The target is a KTSC domain-containing protein from Rhizobiaceae; the stretch shown may be only one domain of it.

Target sequence: MHRIAVSSRLIAEIAYDPDRQHLDVTFQDGVVRELAQVPTKTVSGLLTATSPGSYYMTYIRKVFPRRDGTAASQSARTA

The binder is a nanobody, a single antibody domain that usually grips its target with three loops, CDR1 to CDR3. Residues are numbered straight along each chain.

Starting binder sequence: EVQLVESGGGLVQAGGSLRLSCVASGISLEYNINAWYRQPPGNERDWVATIWKGLILYADSVKGRFTVSRDNAKNTLYLQMNSLEPEDTATYYCWDDKYKIWGQGTLVTVSS

In silico complex, binder last:
């Protein structure tokens, strides 16, 4: 997984594993969001967006499940 | 003065291979986001692949068949295309995100 600095007021960097489709987003305040099932096209869109922060809020935030160990992001229990 | 020039397109049989090149002049590719796009006849331009440093991303339709690489010493972006299908027929364009420029395109025709 390679870490990539992003020019954004919201996002400091991302790390992405295309084989697993895992996306980690590190925000400017240091918080890290660990996401799963993120398509490569979406990550390329994020990297090339005019506003990566706006792209994230529109197309990524709350769209993809979390994988950071929270039961909600990986949960068969929500059934 | 600043330009990207694609080459290597042509007519190829289904199942065949081609290697596309994109030579940059007036800019350096090394630290930029670069991408390949393609425009099938009569359709919109579709994303194919993106390279930035050690990160390489592929569209699902080409993953496992296409390989992107960059030779920074030659200031050249490559697209190796294997197992070509008629649906891969398109004009292929390279893109540099820092300067927001396209190449002129190189036509790839895959016959069945």
């Amino acid at each position: 997984m390679h870490r990539i600095a992003v020019s954004s007021r919201l996002i400091a960097e991302i790390a992405y594993d295309p084989d697993r489709q895992h996306l980690d987003v590190t925000f400017q305040d240091g918080v890290v969001r660990e996401l799963a099932q993120v398509p490569t096209k979406t990550v390329s869109g994020l990297l090339t967006a005019t506003s990566p922060g706006s792209y994230y809020m529109t197309y990524i935030r709350k769209v993809f499940p979390r994988r950071d160990g929270t039961a909600a992001s990986q949960s068969a229990r929500t059934a | 003065e600043v330009q990207l020039v694609e080459s290597g397109g042509g007519l190829v049989q289904a199942g065949g291979s081609l290697r596309l090149s994109c030579v940059a002049s007036g800019i350096s590719l090394e630290y930029n986001i670069n991408a390949w796009y393609r425009q099938p006849p009569g359709n919109e331009r579709d994303w194919v692949a993106t390279i930035w440093k050690g990160l390489i991303l592929y569209a699902d339709s080409v993953k496992g068949r296409f390989t992107v690489s960059r030779d920074n010493a030659k200031n050249t972006l490559y697209l190796q295309m294997n197992s070509l299908e008629p649906e891969d027929t398109a004009t292929y364009y390279c893109w540099d995100d820092k300067y927001k420029i396209w190449g002129q395109g190189t036509l790839v025709t895959v016959s069945s």

Every structure and every outcome below comes from computer prediction; nothing has been measured in an assay.

In the starting model, the binder sits over two neighbouring patches of the target. One is a helix running through T40, V43, S44, L47 and T48. The other is mostly greasy: I4 on a strand, with Y16 and P18 close by. The binder's CDR2 does much of the work. L55 and W52 rest on I4, L57 reaches Y16, P18, T40, V43 and S44, and T50 hydrogen-bonds to S44. The backbone of Y58 hydrogen-bonds to T40. From the framework, W47 covers T40, K41 and S44, while K63 forms a salt bridge with D19. I33 in CDR1 meets L47, and D97 in CDR3 meets T48.

Each mutant is compared with the parent sequence, meaning the best design so far.

### L55I/I56M

May I ask whether L55I/I56M, two neighbouring substitutions in CDR2, is bad news for binding? Yes, it is predicted to bind less well, so the parent sequence stays. In the parent, L55 rests on the target's I4 and I56 only grazes P18. In the mutant, neither new side chain can be placed with confidence. Isoleucine is as greasy as leucine but branches closer to the backbone, which may suit this spot less. The pair can't be separated here.

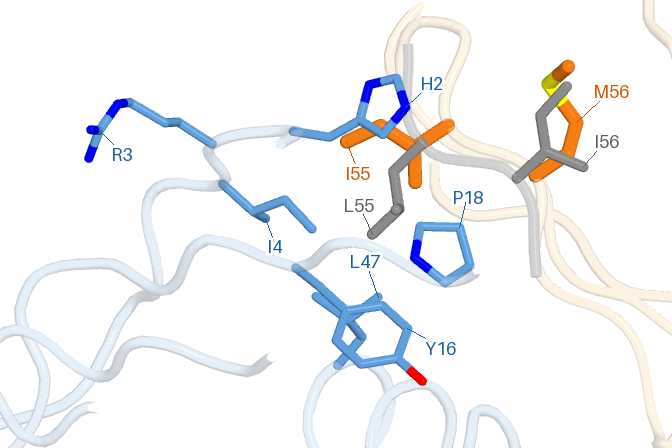
L55I/I56M, with the old side chains in gray, the new ones in orange and target residues including I4, Y16, P18 and L47 in blue. Throughout, dashed lines are the polar contacts of just the one model drawn; the discussion ignores those that don't recur across predictions.

### I56V

True or false: the I56V mutant binds the target less tightly than the parent sequence? False; the predicted binding is roughly equal, and the parent is kept. I56 has only a marginal contact with P18, and V56 has no lasting one. W52, itself unchanged, loses its contact with L47. Trimming a side chain that does so little probably costs little.

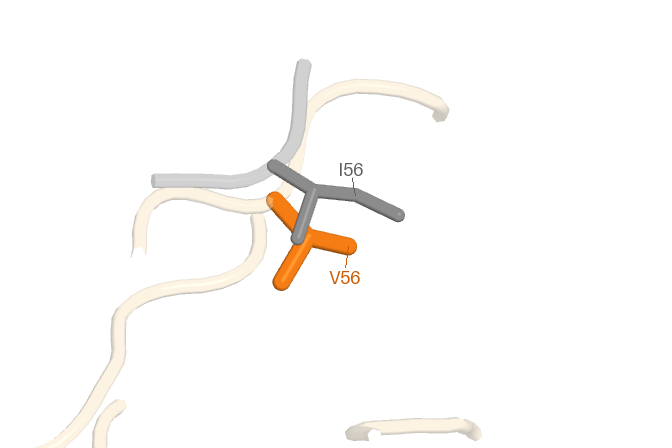
I56V, where no target residue lies close enough to be drawn.

### W52V

What would you expect W52V, also in CDR2, to do to the strength of binding? Strengthen it, and by a large margin, according to the prediction; V52 is carried forward. On paper the mutant loses contacts: W52 touches I4 and L47, V52 touches only I4, and K63 gives up its salt bridge with D19. But L55 now reaches H2, I4, Y16 and P18, where it had only I4. Perhaps removing the bulky tryptophan lets its neighbour settle in.

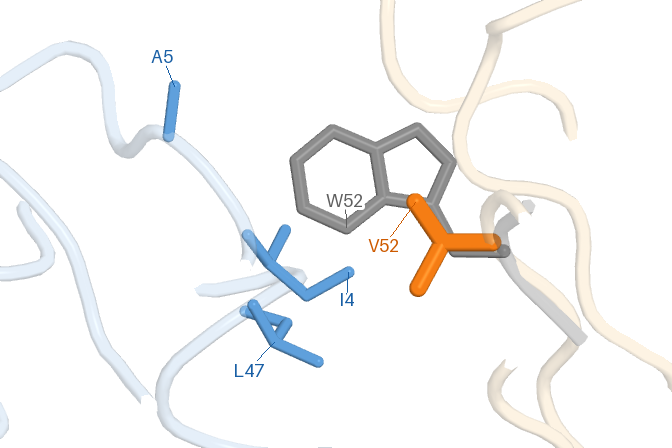
W52V beside the target's I4, A5 and L47.

### L55V/Y58A

With V52 in place, is L55V/Y58A bad news for the binder? Yes, very bad news: predicted binding is far weaker, and neither substitution is kept. L55 touches H2, I4, Y16 and P18, but the shorter V55 keeps only H2. At position 58 the backbone hydrogen bond to T40 disappears, leaving A58 with a faint contact. Both losses could matter, and this mutant can't apportion them.

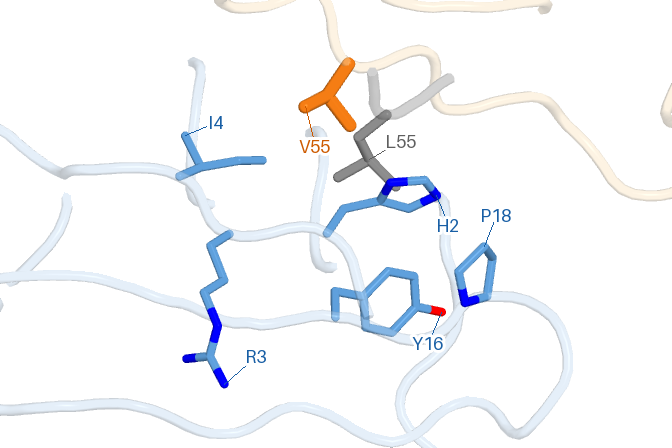
L55V, from the L55V/Y58A mutant, near H2, I4, Y16 and P18 of the target.

### L55F/Y58E

True or false: L55F/Y58E binds less tightly than the parent sequence? True, and by a wide margin in the prediction; the parent stands. This time the backbone of residue 58 keeps its hydrogen bond to T40, so losing that bond can't be the explanation. F55 still touches H2 and I4 but no longer Y16 or P18. The larger, flat ring may fit less well than leucine, though the new negative charge at E58 could also contribute.

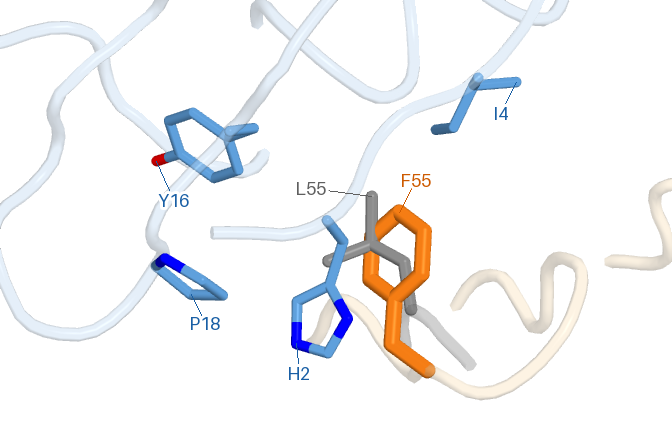
L55F, from the L55F/Y58E mutant, near H2, I4, Y16 and P18 of the target.

### L55T/Y58I

What should L55T/Y58I do to binding, if anything? Weaken it greatly, the model predicts, so the parent sequence is unchanged. T55 holds on to H2 and I4 but loses Y16 and P18, and I58 swaps the backbone hydrogen bond to T40 for a slight touch. Threonine is smaller and more polar than leucine, a likely handicap on a greasy patch, but the two substitutions again arrive together.

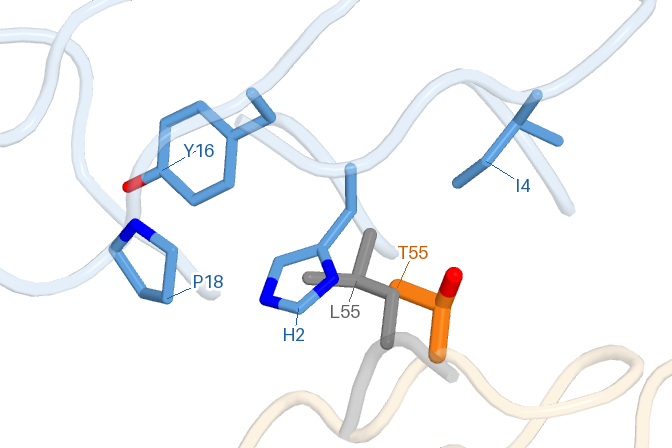
L55T, from the L55T/Y58I mutant, near H2, I4, Y16 and P18 of the target.

### I33V/D97N

Is I33V/D97N, one substitution in CDR1 and one in CDR3, bad news for binding? No, it's good news: the mutant is predicted to bind better, and both substitutions are carried forward. V33 still rests on L47, as I33 did. D97 touches T48; N97 does too, and its side chain adds a hydrogen bond to the backbone of L47. Swapping a charged side chain for a neutral polar one may help here, though I33V isn't ruled out as a contributor.

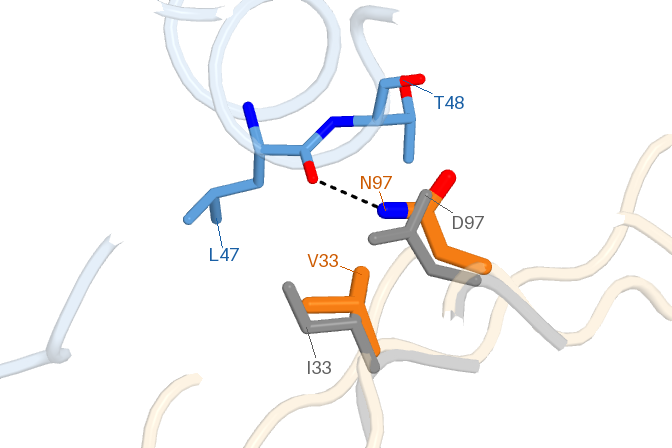
I33V/D97N beside the target's L47 and T48.

### I56V, in the new parent

Does I56V bind less tightly than this improved parent sequence, true or false? False; binding is again predicted to be about equal, and I56 stays. Both isoleucine and valine make only a glancing contact with P18. As before, a small change in greasy bulk seems to matter little where the target is hardly touched.

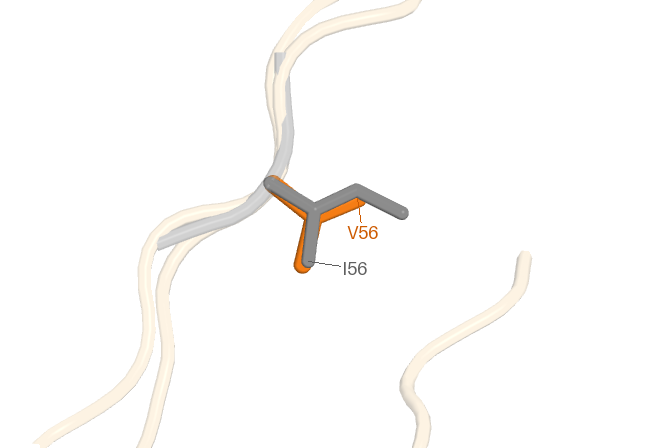
I56V in the later parent, again with no target residue close enough to be drawn.

### T50S

What would you expect from T50S, at the start of CDR2? Probably weaker binding: the mutant is predicted to be worse, and T50 is kept. Yet S50 makes the same hydrogen bond to S44 on the target's helix, so the listed contacts don't explain the loss. Serine lacks threonine's methyl group, and that missing bulk may be what counts.

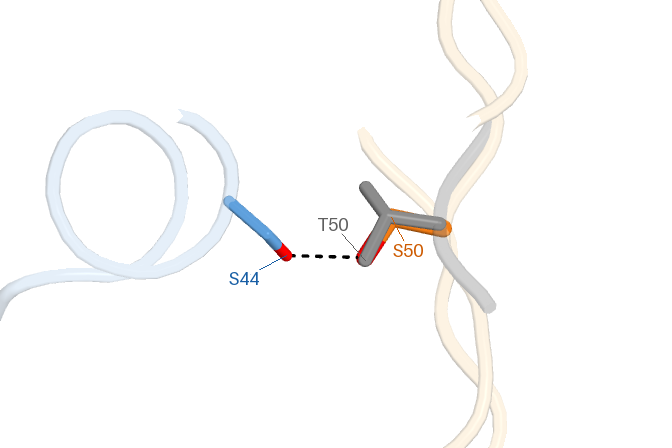
T50S beside the target's S44.

### L55Y

Is L55Y, now tested with no other substitution, bad news? Yes, decidedly: it is predicted to bind far less well, and L55 remains. Y55 touches H2 and I4 and even gains a hydrogen bond to the backbone of Y16. But it no longer packs against Y16 and P18, and the backbone bond from Y58 to T40 is lost. A large ring with a polar tip seems a poor stand-in for leucine.

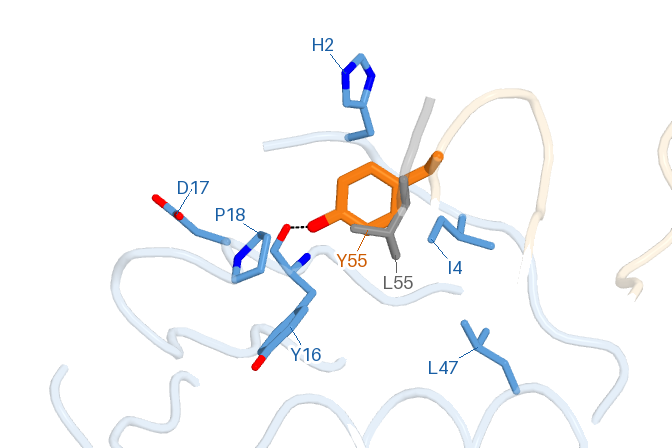
L55Y near H2, I4, Y16, D17, P18 and L47 of the target.

### L57Y

True or false: L57Y, two positions along, binds less tightly than the parent sequence? True, and the predicted drop is large, so L57 stays. L57 touches Y16, T40, V43 and S44, linking both patches of the target. Y57 has no position the model is sure of. Tyrosine's extra size is the likeliest problem.

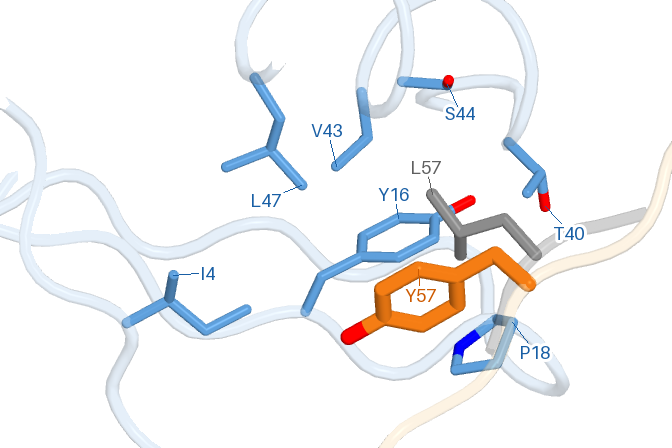
L57Y near target residues including Y16, T40, V43 and S44.

### L55D

What might L55D do to the strength of binding? Weaken it badly, by prediction; the parent sequence is kept. Leucine's contacts with H2, I4, Y16 and P18 give way to a side chain with no confident placement. Aspartate is short and negatively charged, so it probably has little to offer greasy residues such as I4 and P18.

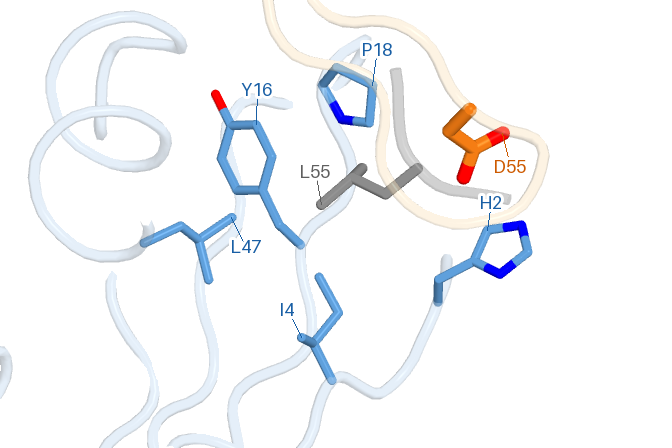
L55D near H2, I4, Y16, P18 and L47 of the target.

### I56K/K100R

Is I56K/K100R, which pairs CDR2 with CDR3, bad news for the binder? No, the prediction is better binding, and both substitutions join the parent sequence. K56 merely brushes P18, just as I56 did. At position 100 the change is clearer: K100 has weak contacts with T48 and A49, while R100 hydrogen-bonds to the backbone of T48 and to T50, and packs on T50. L55 loses its contact with I4. Arginine's several hydrogen-bonding groups may account for the gain, but K56 isn't tested separately.

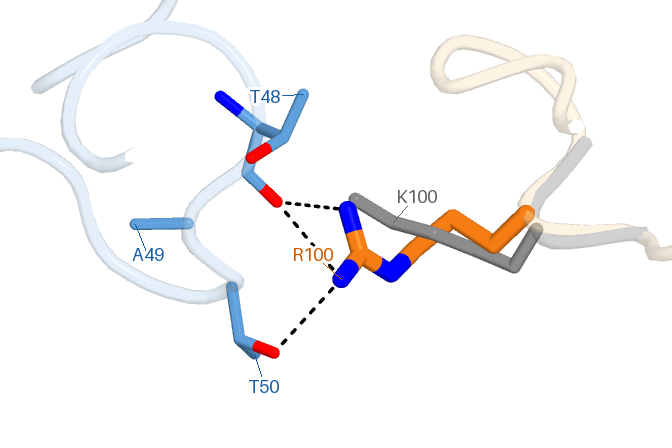
K100R, from the I56K/K100R mutant, beside the target's T48, A49 and T50.

### N97F

True or false: N97F in CDR3 binds less tightly than the new parent sequence? True; the predicted loss is large, and N97 stays. F97 packs on T48 and A49, and L55 regains I4. Against that, the hydrogen bond to the backbone of L47 is gone, and V33 no longer meets L47. Phenylalanine's side chain can't form that hydrogen bond, and it is also much bulkier.

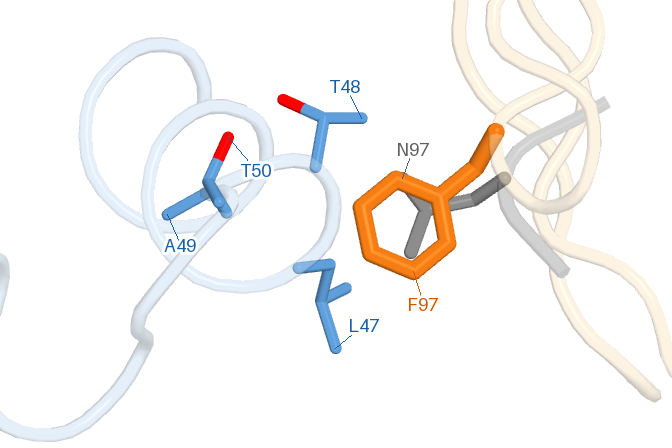
N97F near L47, T48, A49 and T50 of the target.

### Y31G/V52K

What would you expect Y31G/V52K to do? Probably nothing much: predicted binding is about the same, so neither substitution is adopted. Residue 31, in CDR1, has no steady contact before or after. K52 still packs on I4, as V52 does. Around it, L55 gains I4 while K53 loses it. The long carbon chain of lysine may stand in for valine here.

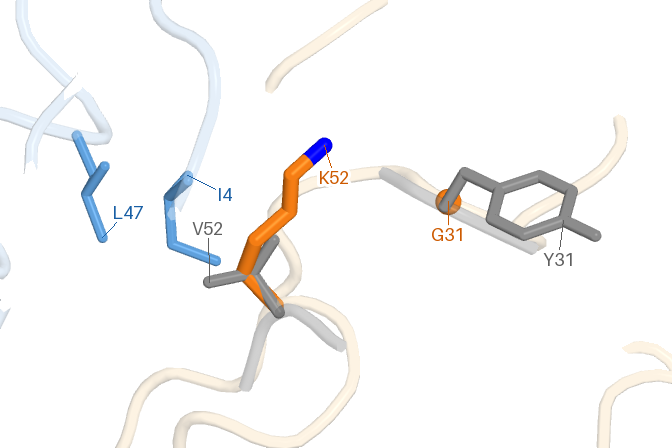
Y31G/V52K near I4 and L47 of the target.

### K53R

Is K53R, in CDR2, bad news for binding? Neither bad nor good: the mutant is predicted to match the parent sequence, which stays as it is. K53 and R53 both pack on I4. Both are long and positively charged, so a similar result is unsurprising.

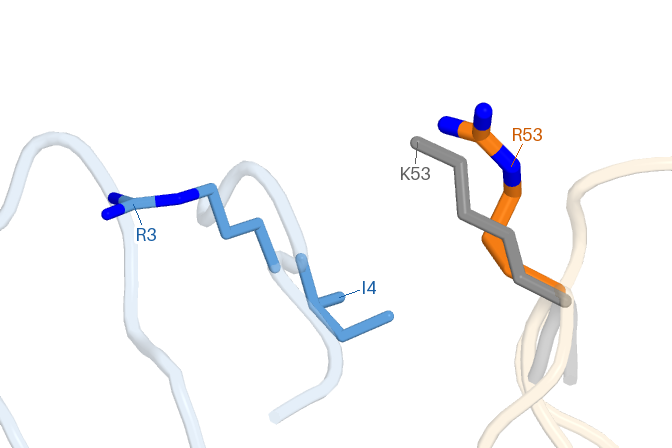
K53R beside the target's R3 and I4.

### What this target wants from a binder

The best design overall is the parent sequence that took on I56K/K100R. It differs from the start by I33V, W52V, I56K, D97N and K100R, and is predicted to bind far better.

Final binder sequence: EVQLVESGGGLVQAGGSLRLSCVASGISLEYNVNAWYRQPPGNERDWVATIVKGLKLYADSVKGRFTVSRDNAKNTLYLQMNSLEPEDTATYYCWDNKYRIWGQGTLVTVSS

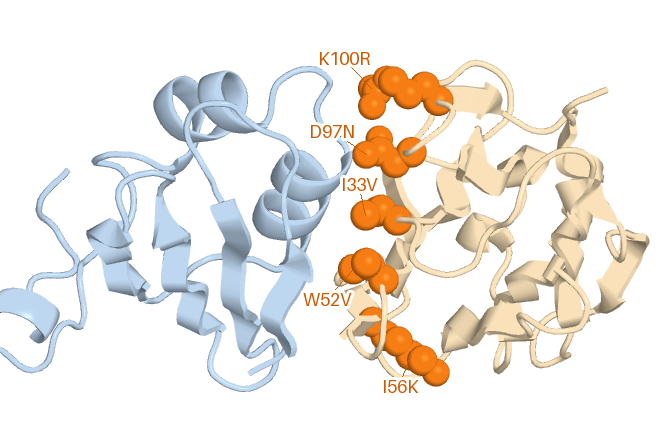
The whole final complex, with the target in pale blue, the binder in pale orange and the changed side chains as orange spheres.

The predictions favor leucine at 55 and 57, facing the greasy patch around Y16 and P18. Tyrosine fails at both, and aspartate fails at 55. The other replacements at 55 also do badly, but always alongside a second substitution. Position 52 does better without bulky tryptophan; valine is the proven step, and lysine looks equivalent in a mutant that also changes Y31.

Along the helix, threonine at 50 is preferred to serine beside S44. At 97, a small polar asparagine that bonds to the backbone of L47 is favored over phenylalanine, and probably over aspartate. Arginine at 100 looks useful near T48 and T50. The last two keep some doubt, since D97N and K100R each came with a partner.

Positions 53 and 56 tolerate the similar side chains tried alone. Y58's backbone bond to T40 may help, but Y58 was never changed by itself, and keeping the bond didn't rescue L55F/Y58E. W47 covers T40, K41 and S44 throughout and remains untested. Above all, avoid bulky rings or charge where leucine meets the greasy patch, and don't judge a mutant by its number of contacts alone.